Refining a minibinder against a bacterial peptidyl-prolyl cis-trans isomerase

The binder covers a surface of strands and loops on a gammaproteobacterial peptidyl-prolyl cis-trans isomerase, where exposed nonpolar side chains lie among acidic residues and accessible backbone groups. All structures and outcomes described here were computed, and none comes from a binding experiment.

Target sequence: MIIGPRKVVSFSYKLTDESGQELESSENDPIKFLYGRGQILLGLEDALKGHSVGDEVVVTLTPERAYGLYDEANRHRISVKHVVGNIKRKRPGEIISINTPSGVRNARLIKAGKFNVDIDSNHPLAGRTLHFEMTVKEVRDASPDELAYGHAR

Starting binder, 64 residues: MKKYEREAVIFHRFLNGQEGYMFTIAYKDENGKYKFDWIFVDENDPDFDEKLAEVRKFVEELLQ

Backbone model:
Amino acid sequence: MIIGPRKVVSFSYKLTDESGQELESSENDPIKFLYGRGQILLGLEDALKGHSVGDEVVVTLTPERAYGLYDEANRHRISVKHVVGNIKRKRPGEIISINTPSGVRNARLIKAGKFNVDIDSNHPLAGRTLHFEMTVKEVRDASPDELAYGHAR
Amino acid sequence: MKKYEREAVIFHRFLNGQEGYMFTIAYKDENGKYKFDWIFVDENDPDFDEKLAEVRKFVEELLQ
Repeated sequence: MIIGPRKVVSFSYKLTDESGQELESSENDPIKFLYGRGQILLGLEDALKGHSVGDEVVVTLTPERAYGLYDEANRHRISVKHVVGNIKRKRPGEIISINTPSGVRNARLIKAGKFNVDIDSNHPLAGRTLHFEMTVKEVRDASPDELAYGHAR
Repeated sequence: MKKYEREAVIFHRFLNGQEGYMFTIAYKDENGKYKFDWIFVDENDPDFDEKLAEVRKFVEELLQ
């Protein structure tokens, strides 16, 4: 059985950068998705097409095909009073929560000062070239119910 | 949707020095350029289970 339309696919992965540093992995919790519904990066979906259980699939995605280009305009300086929780317990590089008029938002802490913080609202993987090593764990026909609701169960 | 016109909704475990769950919404803006919105739920947050459930519900609504 091969990956394609109307299939539910399970795969495990390891994500590394160009230096070989591991950024992310599924570990023992494979990703399950309904093929063709935009539930994973399109570059990964394209690379998986036509593969079957046990296949190892390696793909490299440039930033434009992954999480986008890094944008300096997404760096901001804001008052420390907008940080949720205790900023003294947060270290540079950590993802923090910020109170905004539209609700709580996430950002990466760049630097904390006495009265202000520098934050980065770029996706944490923006600007990165990403190496995905995927292993296909399961390929099955989607049920009529899964097809009707548009997601794997 | 505020309408994302989404290409993908990606849910994954985030392990880059701070453990949690990352939701990423990949979409194209009105000019066809890829944009990425994201939500992070920190595994060490005392409200982790509640916040994760809220984000999962939000994602389910987007996938419909």

Residues belong to the binder unless marked as the target's. The binder initially presented three strands. The first reached target E24 and G38 to L41, the second met target E94, I95, Y67, H123 and P124, and the third set W38 between target I95 and P124, flanked by F36 and F40. Each variant was made from, and compared with, the best design so far, called the working design.

1. The first variant combined Q18M and I39F. Q18 had packed against target E94 and I95 and hydrogen-bonded to the I95 backbone, while I39 only grazed target N106. Predicted affinity decreased, and the starting sequence remained the working design. M18 kept only the packing on target I95, and F39 added little. Methionine cannot replace an amide's hydrogen bonding, which may explain the loss.

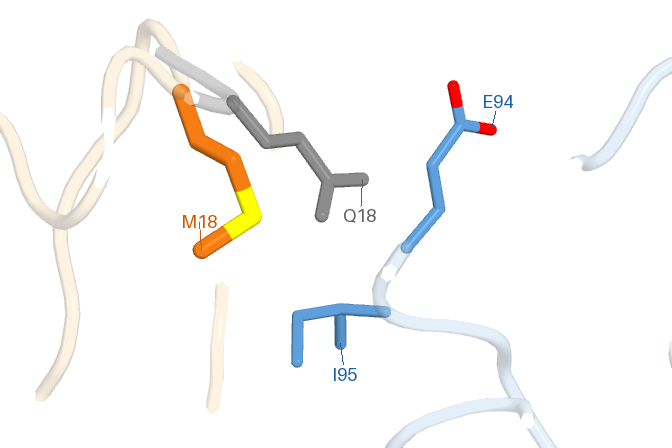
Q18M beside target E94 and I95, with the old side chain gray, the new one orange and target residues blue. The close-ups each come from a single predicted structure, whose polar contacts are dashed; the text counts only contacts that most of the models share.

2. F11Y, H12L, N16T and M22L came next. H12 had hydrogen-bonded to target E24 and M22 had rested on target P124; F11 and N16 made only glancing contacts. The modelled interaction got stronger, and all four mutations were carried forward. The binder shifted, with I10 leaving target I40 and L41. L22 still lay on target P124, L12 had no steady partner, and Y11 and T16 barely reached the target. These contacts do not explain the gain.

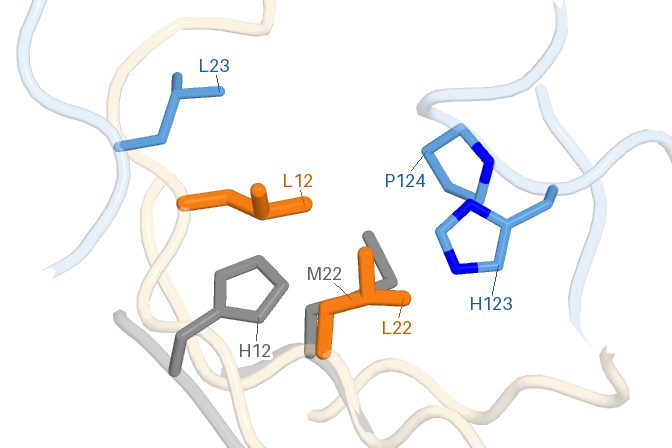
H12L and M22L near target L23, H123 and P124, with the old binder laid onto the new pose.

3. R6Y changed a residue without a steady partner, and F36W enlarged a ring that lay against target L41, A66 and Y67. The pair lowered predicted affinity and was dropped. Y6 reached target G38, but W36 retained only target Y67, and K2 came near the like-charged target R105. The larger ring may have fitted this patch less well.

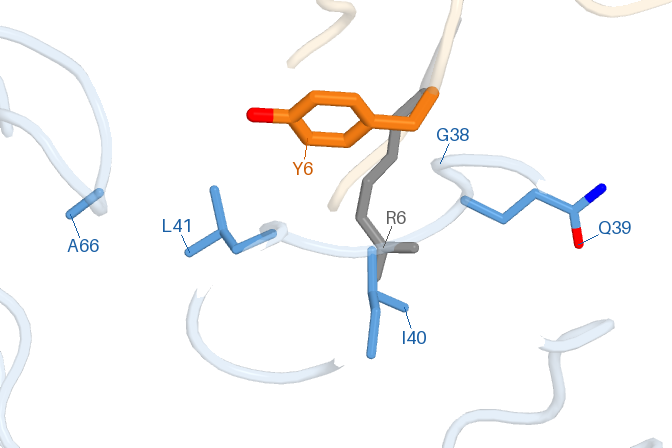
R6Y near target G38, Q39 and I40, with the old binder laid onto the new pose.

4. F14G removed a ring that touched target L125, while Y34E altered a position with no steady contact. Predicted affinity was essentially unchanged, so the working design stayed. G14 formed a backbone hydrogen bond to target E24, and L15 settled on target P124, perhaps making up for the missing ring.

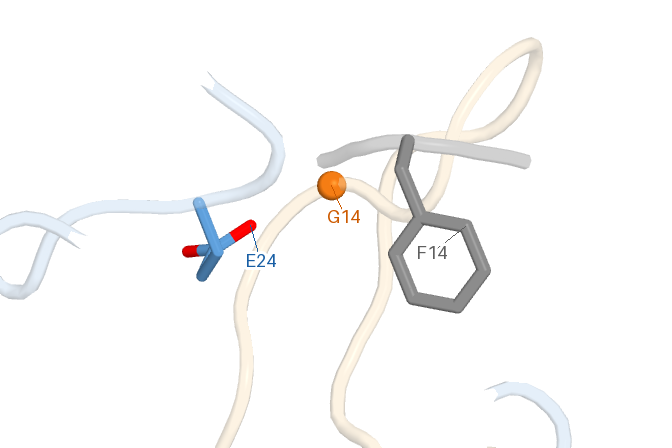
F14G beside target E24, with the old binder laid onto the new pose.

5. I10V was paired with R13Q. I10 had packed against target E24 and Y67, whereas R13 had no regular partner. The modelled interaction held about level, and neither mutation was kept. In a shifted pose, V10 lost steady contact, while Q13 packed on target E24 and made a backbone hydrogen bond to it. Losses and gains may have cancelled.

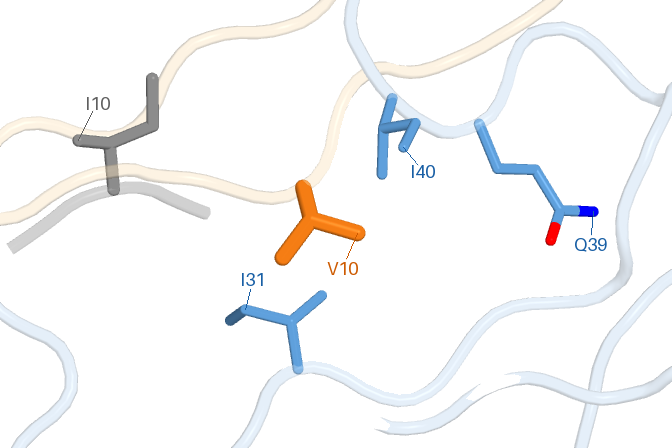
I10V near target I31, Q39 and I40, with the old binder laid onto the new pose.

6. This variant carried E5M, R13V, L22F and F40Y. E5 and R13 lacked steady contacts, L22 lay on target P124, and F40 packed on target I95 with a backbone hydrogen bond to target N106. Predicted affinity fell sharply, and the set was discarded. The pose moved, M5 met target L42, and both new rings touched target I95, but W38 lost its hydrogen bond to the target N122 backbone. Extra bulk around W38 may have unsettled it, despite the added contacts.

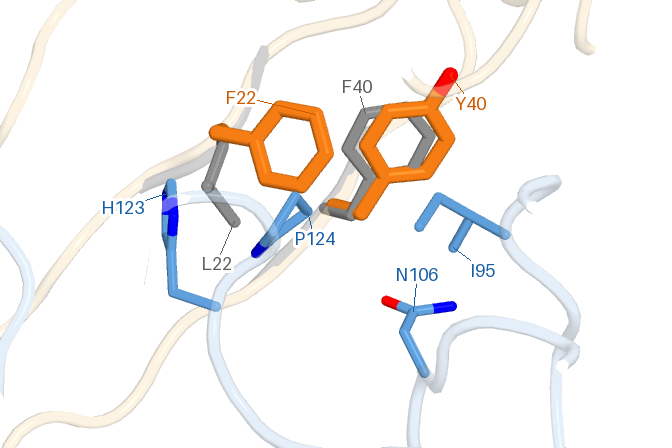
F40Y and L22F near target I95, N106, H123 and P124, with the old binder laid onto the new pose.

7. R6V, L12D, Y34E and I39L replaced residues that had no steady contact, apart from I39 brushing target N106. The result was a weaker modelled interaction, and the working design stood. The binder shifted and D37 gained a salt bridge to target R105. D12 sat at the edge of target L23 and E24, where a carboxylate would plausibly be unwelcome, although its effect was not isolated.

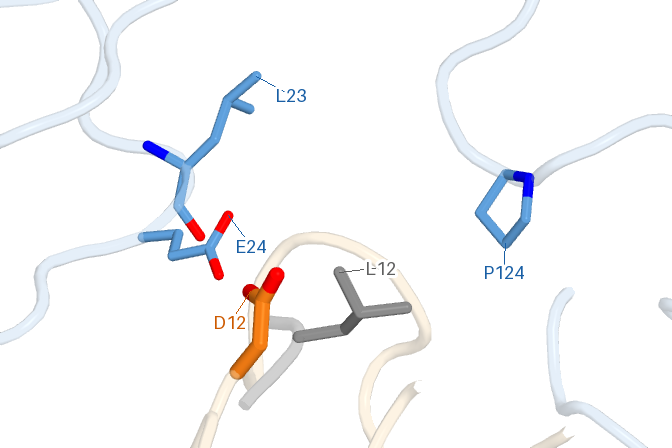
L12D near target L23, E24 and P124.

8. F14L and L15E altered the end of the first strand and the following loop, where F14 touched target L125 and L15 skimmed target I95. Predicted affinity increased, and both entered the working design. L14 now packed on target I95, and E15 formed a salt bridge with target R128 despite lying near the acidic target D17. R6 also gained a hydrogen bond to the target G38 backbone. Better nonpolar fit, the charge pair or both could account for the improvement.

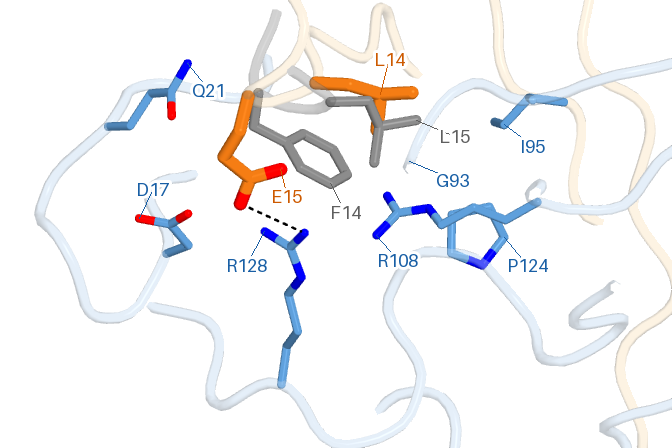
F14L and L15E with target D17, I95, P124 and R128.

9. V9W, I10R, F36L and F40H were introduced together. V9 had grazed target Y13 and E24, I10 had packed on target E24, F36 on target Y67 and F40 on target I95. The modelled interaction became much weaker, and none was retained. W9 and R10 only brushed target E24 and I31, while L36 and H40 kept their predecessors' partners. The long new side chains may have crowded the first strand, or the two replacements for phenylalanine may have packed less well.

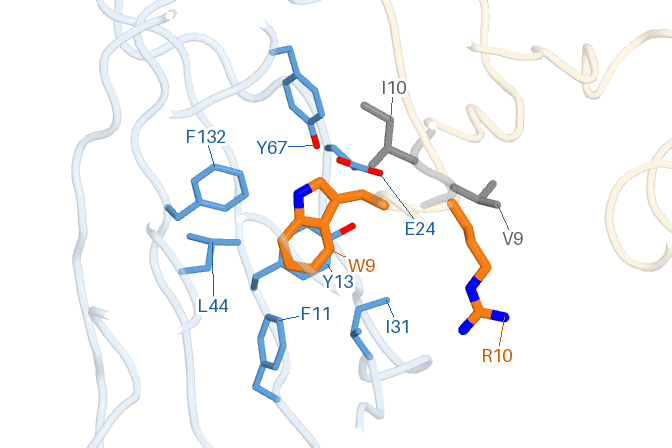
I10R and V9W near target Y13, E24 and I31.

10. L12F enlarged a residue lightly touching target L23, P124 and L125, and Q18I replaced the glutamine bonded to the target I95 backbone. A large decrease in predicted affinity followed, leaving the working design as it was. F12 packed on target P124 and L125, but I18 lost all steady contact. As in variant 1, removing the amide was a likely cost.

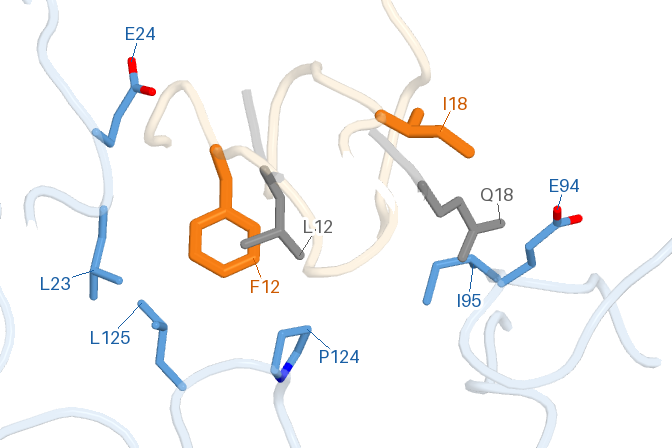
L12F and Q18I near target E94, I95, P124 and L125.

11. R13Y was combined with T16N. R13 had barely reached target L23, and T16 had packed against target G93 and E94. The modelled interaction weakened, so both were set aside. Y13 gained nothing, N16 only skimmed the target, and the bonds from E15 to target R128 and from R6 to target G38 disappeared. Threonine's compact, branched side chain may suit this loop better than asparagine.

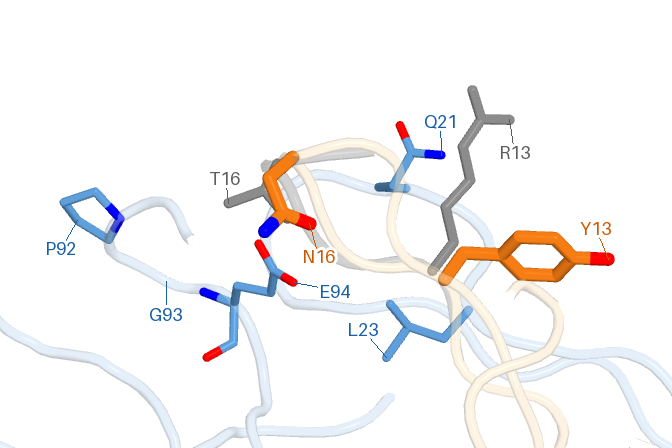
T16N and R13Y near target L23, G93 and E94.

12. I10G removed the side chain resting on target E24, and Y34E again changed a position without steady contact. Predicted affinity rose greatly, and this became the working design. G10 barely touched the target, but Y11 now paired its backbone with target S25 and packed on target E27, while R13 formed a salt bridge with target E22. R6 let go of target G38. Removing bulk probably let the first strand lie against the target's strand edge. Y34E had brought no evident gain in variants 4 and 7, though neither mutation was tested alone.

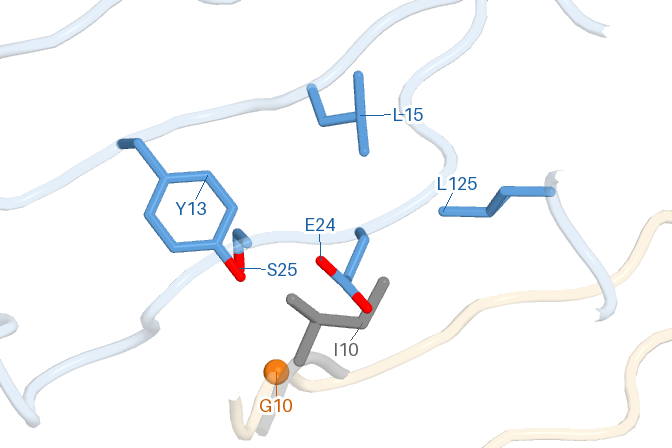
I10G near target Y13, E24 and S25.

13. E5Y and N44K changed two residues with no steady hold on the target. Predicted affinity stayed about the same, and the working design was retained. Neither new side chain found a partner, consistent with both positions lying outside the interface.

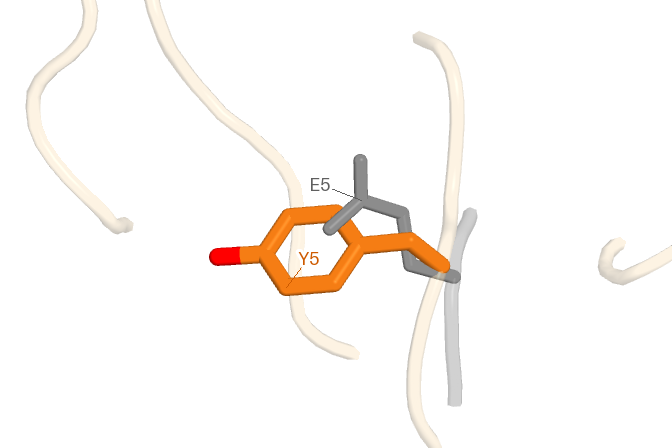
E5Y, with no target residue close enough to be drawn.

14. Y11F, L12M, E15D and T16N followed. Y11 had engaged target S25 and E27, L12 lay on target P124, E15 was near target D17, and T16 packed on target G93 and E94 with a backbone hydrogen bond to target R91. Together they decreased predicted affinity and were not adopted. F11 kept its contacts, M12 added target L125 and D15 had no steady partner. N16 lost the hydrogen bond and the close packing, echoing variant 11 and making it the likeliest cause.

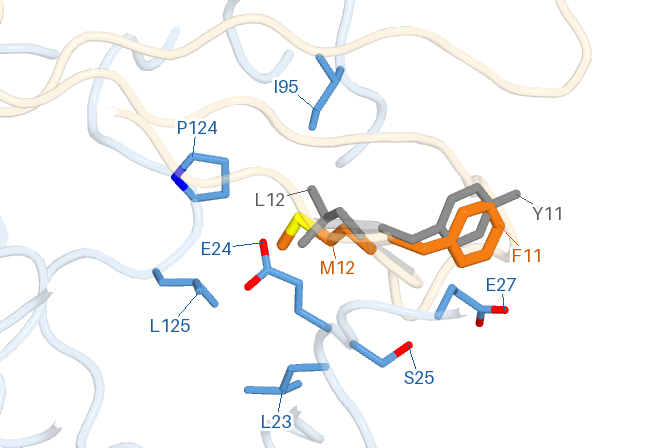
Y11F and L12M near target S25, E27, P124 and L125.

15. This variant contained L22Y, E34D, F36R and F40V. E34 had no steady contact, but L22, F36 and F40 covered target P124, Y67 and I95, respectively. The modelled interaction got far weaker, and the variant was dropped. No reliable pose emerged, so new contacts could not be assigned. Changing three nonpolar contacts at once may have removed too much support.

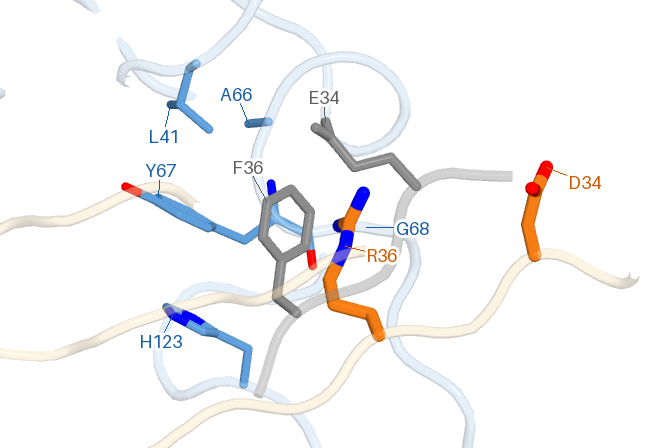
F36R and E34D near target A66, Y67 and G68.

16. R6H, R13Q, L22E and F36Y were made together. R6 had packed on target Q39, L22 on target P124 and F36 on target A66 and Y67, while R13 bridged to target E22 and E27. Predicted affinity dropped steeply, and the working design was unchanged. H6, E22 and Y36 all made new hydrogen bonds, but Q13 lost both salt bridges, and the binder's E22 sat near target E24 without packing on target P124. Lost attraction and added repulsion probably outweighed the new bonds.

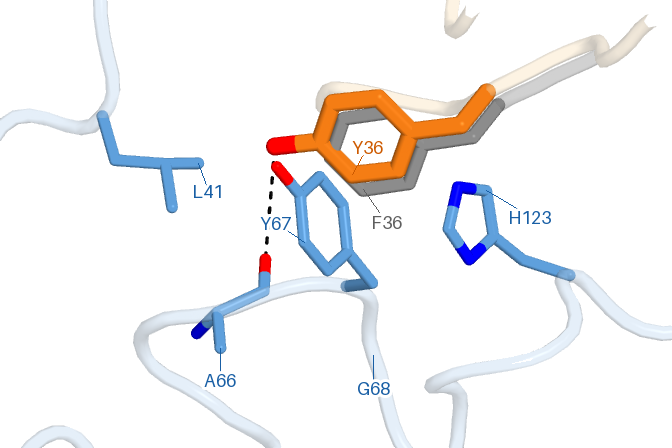
F36Y near target L41, A66 and Y67.

The best design was variant 12, carrying I10G, F11Y, H12L, F14L, L15E, N16T, M22L and Y34E. Its interface was confidently modelled, and its predicted affinity was far above that of the start.

Final sequence: MKKYEREAVGYLRLETGQEGYLFTIAYKDENGKEKFDWIFVDENDPDFDEKLAEVRKFVEELLQ

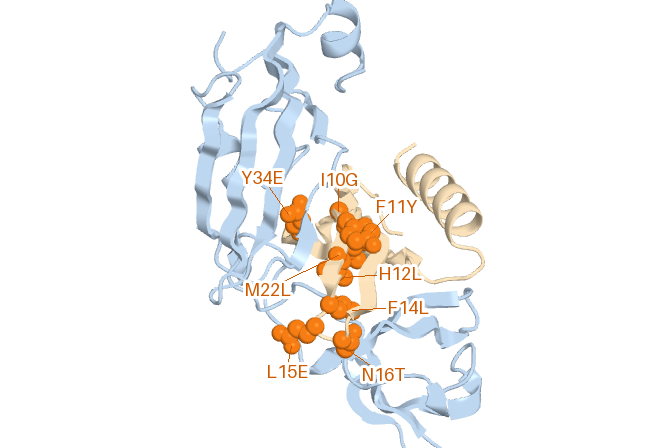
The final complex, with the target pale blue, the binder pale orange and side chains that differ from the start as orange spheres.

The predictions favor a nonpolar centre over target I95, P124 and Y67, made of leucines at 12, 14 and 22, phenylalanines at 36 and 40, and W38. W38 and T24, which hydrogen-bonds to target H123, were never varied, so the case for them rests on contacts alone. Beside this centre, the models prefer a glutamine at 18 that can bond to the target I95 backbone, and threonine at 16 against target G93 and E94. Along the first strand, they favor glycine at 10, backbone pairing from 11 and 13 to target S25 and L23, and arginine at 13 facing target E22 and E27.

Since mutations always came in groups, these preferences remain inferences. The predictions argue against bulk at 10, acids at 12 or 22 near target E24, nonpolar replacements at 18, asparagine at 16, and enlarging or adding polarity to the side chains at 22, 36 and 40.